Q: An aspartate on a helix of dihydrofolate reductase, from a Bacteroidota bacterium, faces the arginines of a 67-residue helical minibinder.

The target enzyme: MLIIISAIGSNHIIGNGDGLPWHIPSEYDQFLGYVKDQTVLMGRRSYEIFKSDMLPKRMVVVSRSIKTDQASVLPSLPEALAYSKKFPEDVFICGGQSVYEESLQYADYMYLSFIKGEHQGNVFFPEFNKGEWSVELKEEHDEFVFVIYKRK

The starting binder: SLVDFLEELLRLMRREIKRILDYLDDDDDDAASAAGAARRRRARARLRRLYYLRYQVIKAYLRARRQ

Backbone model:
Amino acid sequence: MLIIISAIGSNHIIGNGDGLPWHIPSEYDQFLGYVKDQTVLMGRRSYEIFKSDMLPKRMVVVSRSIKTDQASVLPSLPEALAYSKKFPEDVFICGGQSVYEESLQYADYMYLSFIKGEHQGNVFFPEFNKGEWSVELKEEHDEFVFVIYKRK
Amino acid sequence: SLVDFLEELLRLMRREIKRILDYLDDDDDDAASAAGAARRRRARARLRRLYYLRYQVIKAYLRARRQ
Repeated sequence: MLIIISAIGSNHIIGNGDGLPWHIPSEYDQFLGYVKDQTVLMGRRSYEIFKSDMLPKRMVVVSRSIKTDQASVLPSLPEALAYSKKFPEDVFICGGQSVYEESLQYADYMYLSFIKGEHQGNVFFPEFNKGEWSVELKEEHDEFVFVIYKRK
Repeated sequence: SLVDFLEELLRLMRREIKRILDYLDDDDDDAASAAGAARRRRARARLRRLYYLRYQVIKAYLRARRQ
């Protein structure tokens, strides 16, 4: 399965260029648990922010410039997806903004945490047509609302 | 039914997650001792394993609902 996973704040904020604009360990631990032993796919900036915290089976990075022996680097999202499909694990798309924007057309599911409160940032989750998605699970937490969307 | 069983399992796992989160949110002096720090590290490790297992149950639940 191809899954977009994201934490989304007020006004669709997902980051401030340096990382998450909030500190919510319960949501972060949920994210790390869900992607454990799976394929994680992300852009260069998100890779640099999150790489040391994750325990994936496979790390795939969309970049034309980065060189690393700790991830499979592909120059485009279509190539990264084609590579990831060779393996049996689920694929979690972990951002950033441009990767989410391009990935919306491909994802089977979205696992979204809607962060409570007001936050400031300059990186955004793309708008999506909720009419094209069904709510499969919705869970209220103290600091966020977790929603699983499935493409109709 | 399988769907009912998996829903109950998800509920029970969420209750255990909440219990661990409440323990970790307690601001007692655990960080002031090596034993307290070790207990908190073990609790966080258990929490991450529980989220991983819960993801596997969520997948089974979504599959069961489709049948």

What is known about the pair?

A: No binding has been measured; structures and outcomes alike are computed predictions. That aspartate is the target's Asp29. Each variant is built on the best design so far, the incumbent, and compared with it.

Q: The binder's Arg49, on its second helix, has no stable contact with the target. If you tried R49E, what outcome would you anticipate?

A: Essentially no change in predicted binding, so the incumbent stays. Glu49 only grazes the target's Lys36, probably too lightly for the charge reversal to matter.

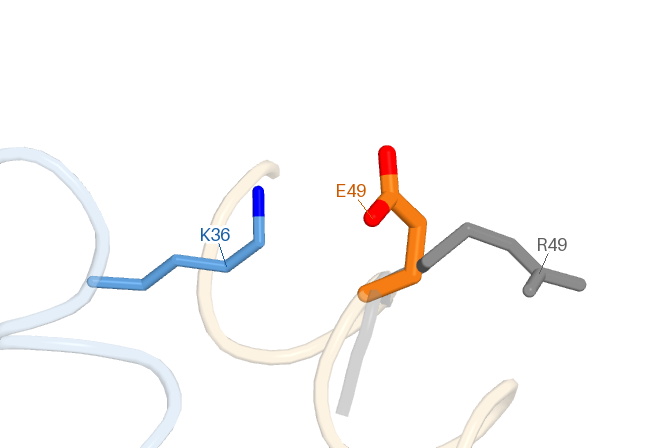
R49E beside the target's Lys36, with the old side chain gray, the new one orange and target residues blue. Throughout, dashed lines are the polar contacts of just the one model drawn; the description keeps to bonds found in a majority of the models.

Q: The binder's Tyr52 rests against the target's Lys36. True or false: Y52A changes predicted binding very little.

A: False; it improves greatly, and this variant becomes the incumbent. Ala52 still touches Lys36, so the contacts alone don't explain the gain. Perhaps removing the bulky ring lets the helix sit more comfortably.

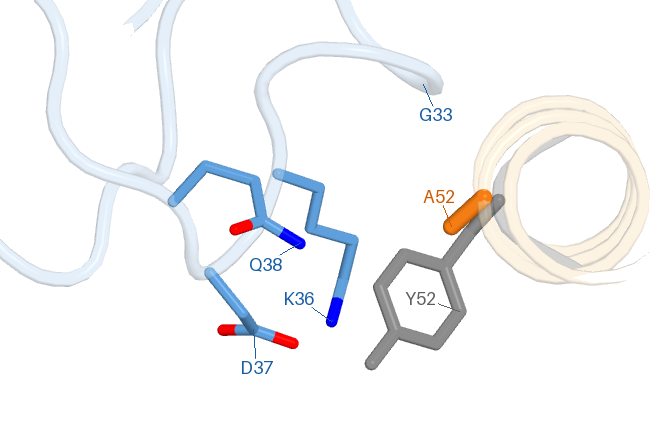
Y52A with the target's Gly33, Lys36, Asp37 and Gln38.

Q: The binder's Arg14, on the first helix, hydrogen-bonds to the target's Glu140 backbone, and its Leu62, on the second, lies against Glu136. Verdict on R14T+L62I?

A: Detrimental, as predicted binding goes, and not adopted. Thr14 loses hold of the target, while Ile62 keeps Glu136 and adds Ile148. The lost hydrogen bond is a plausible cause, but either substitution could be responsible.

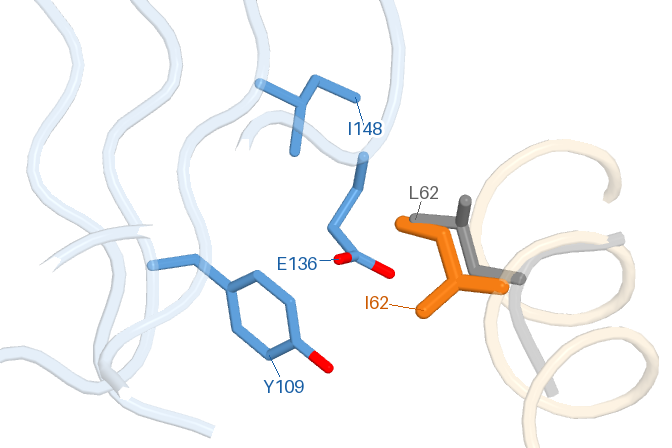
L62I with the target's Tyr109, Glu136 and Ile148.

Q: The binder's Arg44 forms a salt bridge with the target's Asp29, and its Tyr51 lies across Asp29, Gln30, Gly33 and Tyr34. R44Y+Y51F: keep or toss?

A: Toss; predicted binding worsens sharply. Tyr44 only brushes Asp29, and Phe51 loses Tyr34. An uncharged ring cannot replace the salt bridge, which may account for part of the loss, though the two effects aren't separated.

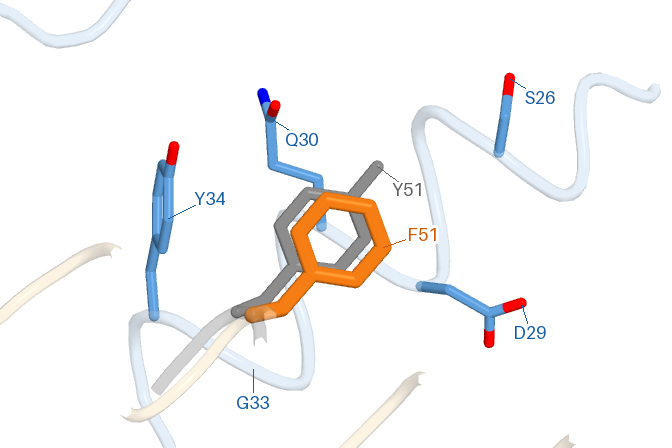
Y51F with the target's Asp29, Gln30, Gly33 and Tyr34.

Q: Take the binder's Arg14 alone, with its hydrogen bond to the target's Glu140 backbone. Is the predicted effect of R14E on affinity positive, negative or null?

A: Strongly negative, so the incumbent stands. Glu14 cannot donate that bond, and it sits close to the target's Glu139. Repulsion between the acids probably compounds the loss.

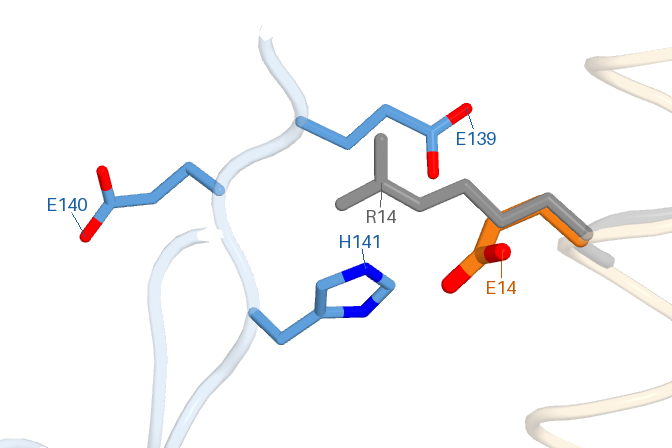
R14E with the target's Glu139, Glu140 and His141.

Q: The binder's Leu21 touches the target's Ser26, and its Arg65 hydrogen-bonds to the Glu136 backbone. Is L21A+R65G expected to bind less or more avidly than the incumbent?

A: Less avidly, and it is dropped. Ala21 hardly reaches Ser26, and Gly65 has no lasting contact. Elsewhere, the binder's Arg14 settles against Glu139, but its Arg66 loses a hydrogen bond to Tyr109, and its Asp22 and Asp25 approach the target's acidic Asp142 and Glu143. Lost contacts, repulsion and glycine's tendency to loosen helices could all contribute.

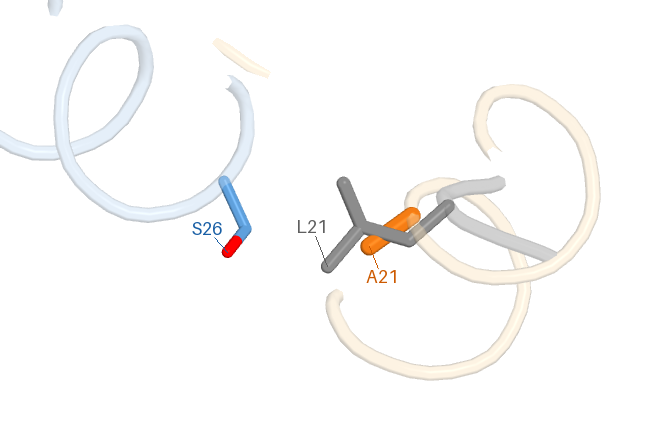
L21A beside the target's Ser26.

Q: The binder's Lys18 pairs with the target's Asp142, while its Tyr51 covers Asp29, Gln30, Gly33 and Tyr34. What would you anticipate from K18L+Y51M?

A: A steep decline in predicted binding, leaving the incumbent in place. The binder cannot be positioned reliably, so there are no new contacts to interpret. Losing the salt bridge, the flat ring or both may unseat it.

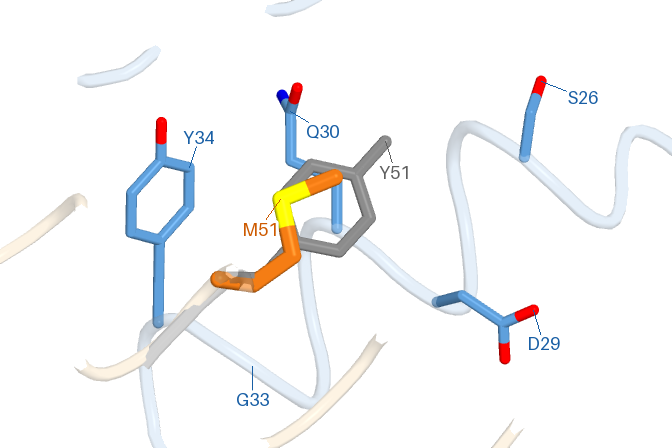
Y51M with the target's Asp29, Gln30, Gly33 and Tyr34.

Q: Return to the binder's Leu21, against the target's Ser26, and Arg65, bonded to the Glu136 backbone. True or false: L21V+R65A leaves predicted binding much the same.

A: False; it deteriorates, and the variant is set aside. Val21 keeps Ser26, and the binder's Arg44 adds packing against Asp29, but Ala65 loses its hold. Suspicion falls on the missing arginine, though valine is also a poorer helix former than leucine.

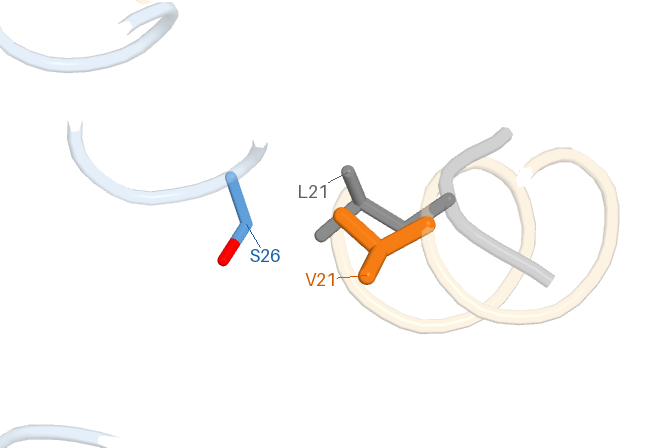
L21V beside the target's Ser26.

Q: The binder's Arg54 forms a salt bridge with the target's Glu139, and its Arg66 hydrogen-bonds to Tyr109. Verdict on R54K+R66E?

A: Beneficial in the prediction, making this the incumbent. Lys54 keeps the bridge and adds a hydrogen bond to Tyr34. Glu66 pairs with the target's Lys150, which faced a like charge in the starting design. The binder's Arg14 trades the Glu140 backbone for packing and a salt bridge with Glu139, its Ala52 gains a backbone hydrogen bond with Gly33, and its Ile58 leaves Leu137. Better charge matching is a plausible reason, but neither substitution can claim the credit alone.

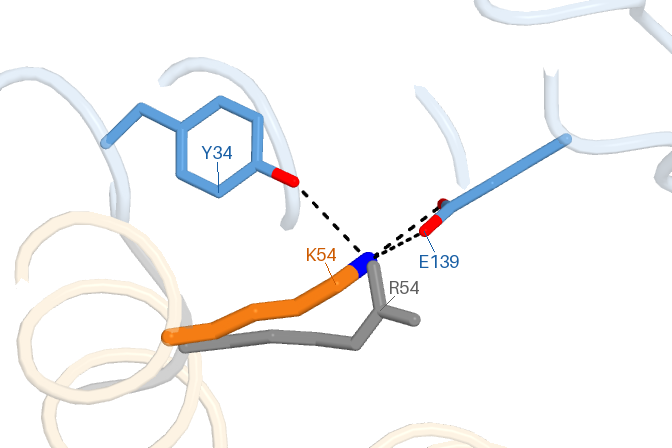
R54K with the target's Tyr34 and Glu139.

Q: The binder's Arg41, on the second helix, makes no lasting contact with the target. R41A: keep or toss?

A: Either; predicted binding is about the same, and the incumbent retains Arg41. Ala41 makes no steady contact either, so the position probably lies outside the interface.

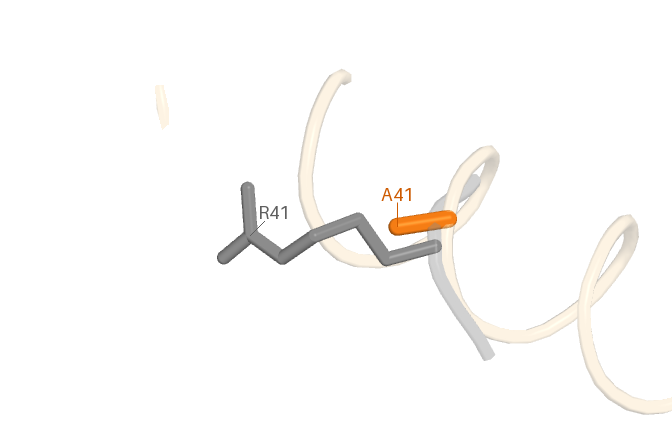
R41A, with no target residue near enough to draw.

Q: The binder's Lys59 touches the target's Met1 and pairs with Asp90, while its Arg65 bonds to the Glu136 backbone. Is the predicted effect of K59R+R65A positive, negative or null?

A: Strongly negative, so neither is carried forward. Arg59 keeps both of lysine's contacts and the binder's Ile58 regains Leu137, but Ala65 is disengaged. Every variant lacking Arg65 has fared worse, which suggests its bond matters, although each carries another substitution.

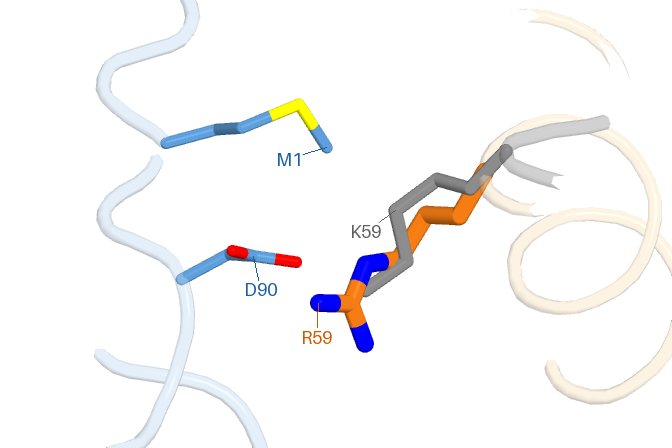
K59R with the target's Met1 and Asp90.

Q: The binder's Lys54 hydrogen-bonds to the target's Tyr34 and forms a salt bridge with Glu139. Is K54Y expected to bind less or more avidly?

A: Less avidly, so lysine stays. Tyr54 lies against both residues and hydrogen-bonds to Glu139, but the salt bridge disappears, as does the backbone bond between the binder's Ala52 and Gly33. A neutral hydrogen bond seems a poor replacement for the charge pair.

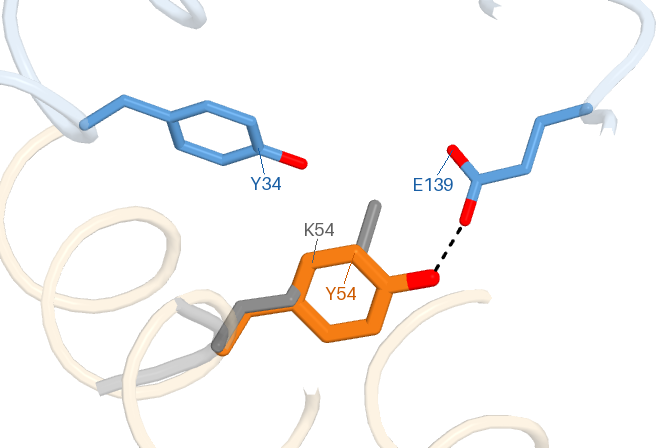
K54Y with the target's Tyr34 and Glu139.

Q: The binder's Arg44 is paired with the target's Asp29. What would you anticipate from R44Q?

A: A decline in predicted binding, and the incumbent holds. Gln44, shorter and uncharged, makes no stable contact. This lone substitution suggests that the salt bridge contributes in its own right.

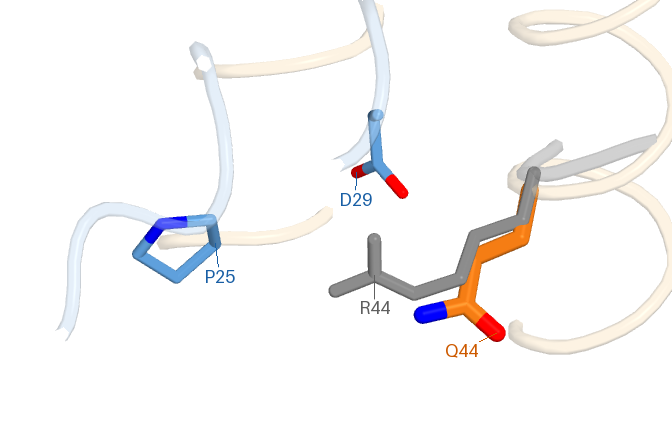
R44Q with the target's Pro25 and Asp29.

Q: The binder's Leu47 also rests against the target's Asp29. True or false: L47E changes predicted binding very little.

A: False; it deteriorates severely, and leucine stays. Glu47 still touches Asp29, now acid against acid. The binder's Arg14 slips from its Glu139 bridge to the Glu140 backbone, its Arg48 leaves Leu32, and its Ala52 loses the Gly33 bond. Repulsion probably shifts the binder, and added packing by its Ile58 and Arg65 doesn't compensate.

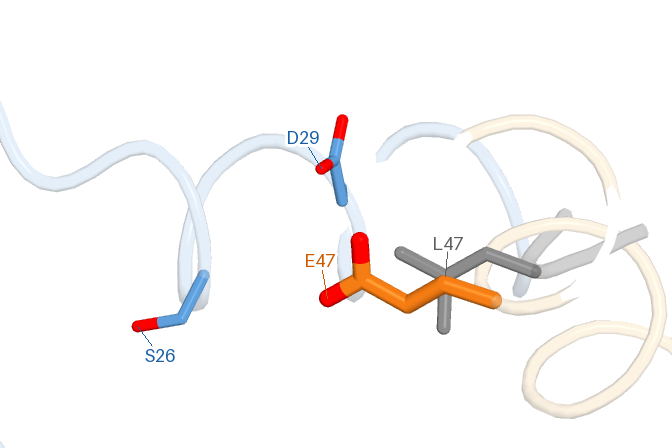
L47E with the target's Ser26 and Asp29.

Q: The binder's Tyr51 spans the target's Asp29, Gln30, Gly33 and Tyr34, and its Glu66 pairs with Lys150. Verdict on Y51R+E66R?

A: Highly detrimental in the prediction, and rejected. No trustworthy bound arrangement emerges. Earlier incumbents have Arg66 and still dock, so losing the ring at 51 is the likelier cause, though that is an inference.

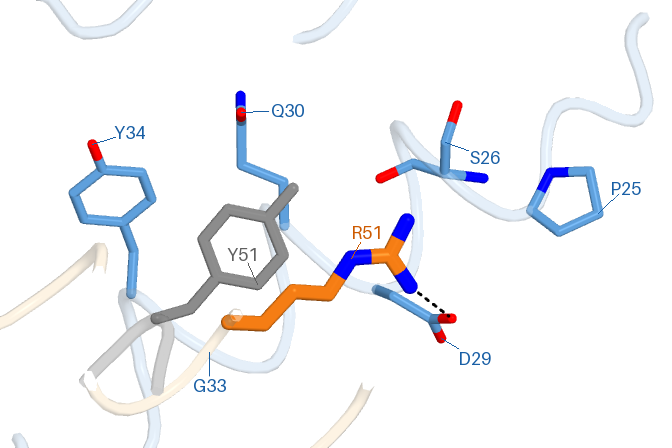
Y51R with the target's Asp29, Gln30, Gly33 and Tyr34.

Q: The binder's Tyr55 nestles among the target's Ile3, Tyr34, Phe92 and Tyr111 and hydrogen-bonds to Asp90. Y55F: keep or toss?

A: Keep; predicted binding improves, and this becomes the incumbent. Phe55 gives up the hydrogen bond but retains the other contacts and packs against Gln38 and Asp90, while the binder's Ile58 reaches Tyr34. In this largely hydrophobic pocket, burying a hydroxyl may cost more than its bond repays.

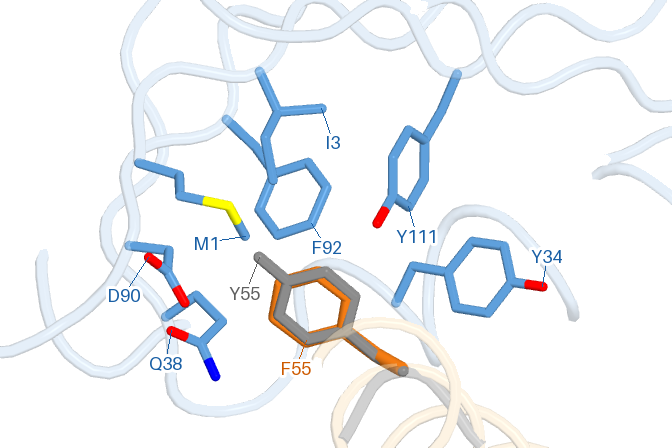
Y55F with the target's Ile3, Tyr34, Gln38, Asp90, Phe92 and Tyr111.

Q: The binder's Leu21 touches the target's Ser26, and its Leu62 lies against Tyr109 and Glu136. Is the predicted effect of L21N+L62F positive, negative or null?

A: Positive, and both pass into the new incumbent. Asn21 still touches Ser26, while Phe62 keeps leucine's partners and adds Leu137 and Ile148. The broader ring plausibly covers these strands better, but a polar neighbor for Ser26 could also help.

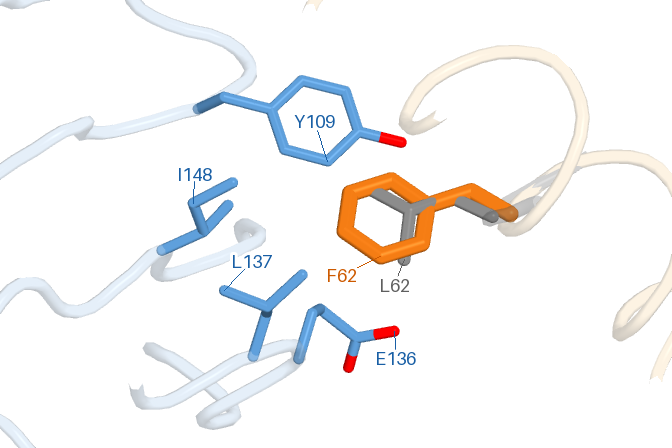
L62F with the target's Tyr109, Glu136, Leu137 and Ile148.

Q: The binder's Arg44 packs against and pairs with the target's Asp29, and its Tyr51 covers Asp29, Gln30, Gly33 and Tyr34. Is R44P+Y51F expected to bind less or more avidly?

A: Less avidly, so it is discarded. Phe51 keeps all of tyrosine's contacts, but Pro44 scarcely meets Asp29. The binder's Arg14 exchanges its Glu139 bridge for the Glu140 backbone, and its Lys54 loses the Tyr34 bond. Losing Arg44 is the likelier cause, given R44Q, and proline may also disturb the helix.

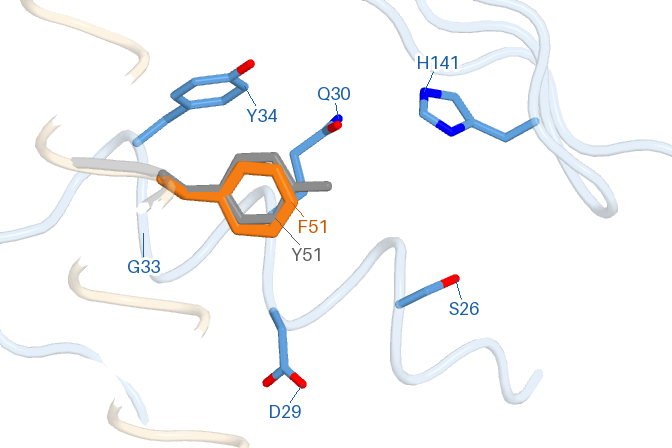
Y51F with the target's Asp29, Gln30, Gly33, Tyr34 and His141.

Q: The binder's Lys54 links the target's Tyr34 and Glu139 through a hydrogen bond and a salt bridge. What would you anticipate from K54T?

A: A decline in predicted binding, so the incumbent remains. Thr54 touches Tyr34 but makes neither bond. Together with K54Y, this suggests the position needs a long, positive side chain.

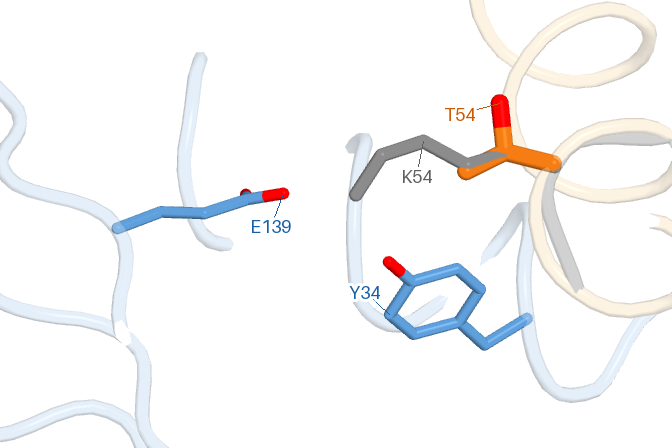
K54T with the target's Tyr34 and Glu139.

Q: Which design is best overall?

A: The one carrying L21N+Y52A+R54K+Y55F+L62F+R66E. It is predicted to bind far better than the starting design, with a confidently modelled interface.

Its sequence: SLVDFLEELLRLMRREIKRINDYLDDDDDDAASAAGAARRRRARARLRRLYALKFQVIKAYFRAREQ

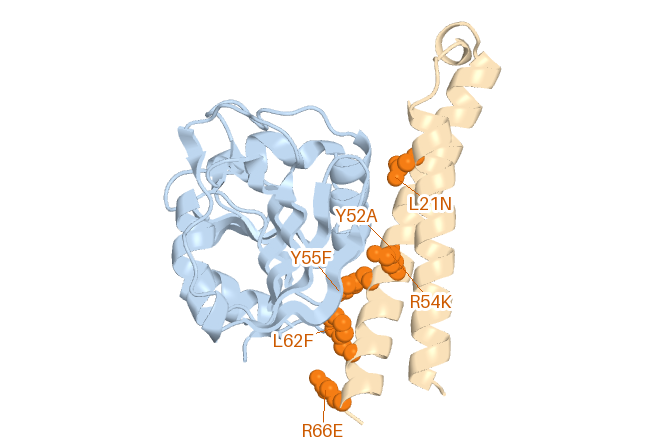
The whole final complex, target pale blue and binder pale orange, with side chains that differ from the start as orange spheres.

Q: What does this target want from a binder?

A: The predictions favor a nonpolar core along the binder's second helix. Phe55 fits among the target's Ile3, Tyr34, Phe92 and Tyr111, with Ile58 and Phe62 extending over Leu137 and Ile148. A ring at 51 appears to suit the helix around Gly33, though that position never changes alone, and small alanine beats tyrosine at 52.

Around the core, they favor complementary charges. The binder's Arg44 and Arg48 meet the target's Asp29, Arg14 and Lys54 meet Glu139, Lys59 meets Asp90, Arg65 meets Glu136, and Glu66 meets Lys150. Single substitutions support this at 14, 44 and 54; the rest is inferred from contacts or paired changes. Binder positions 41 and 49 look tolerant.

Above all, the predictions disfavor acids at binder positions 14 and 47, which face the target's acids. They also argue against neutral residues at 44 and 54, a bulky ring at 52, a hydroxyl on the ring at 55 and, less certainly, losing the ring at 51 or the arginine at 65.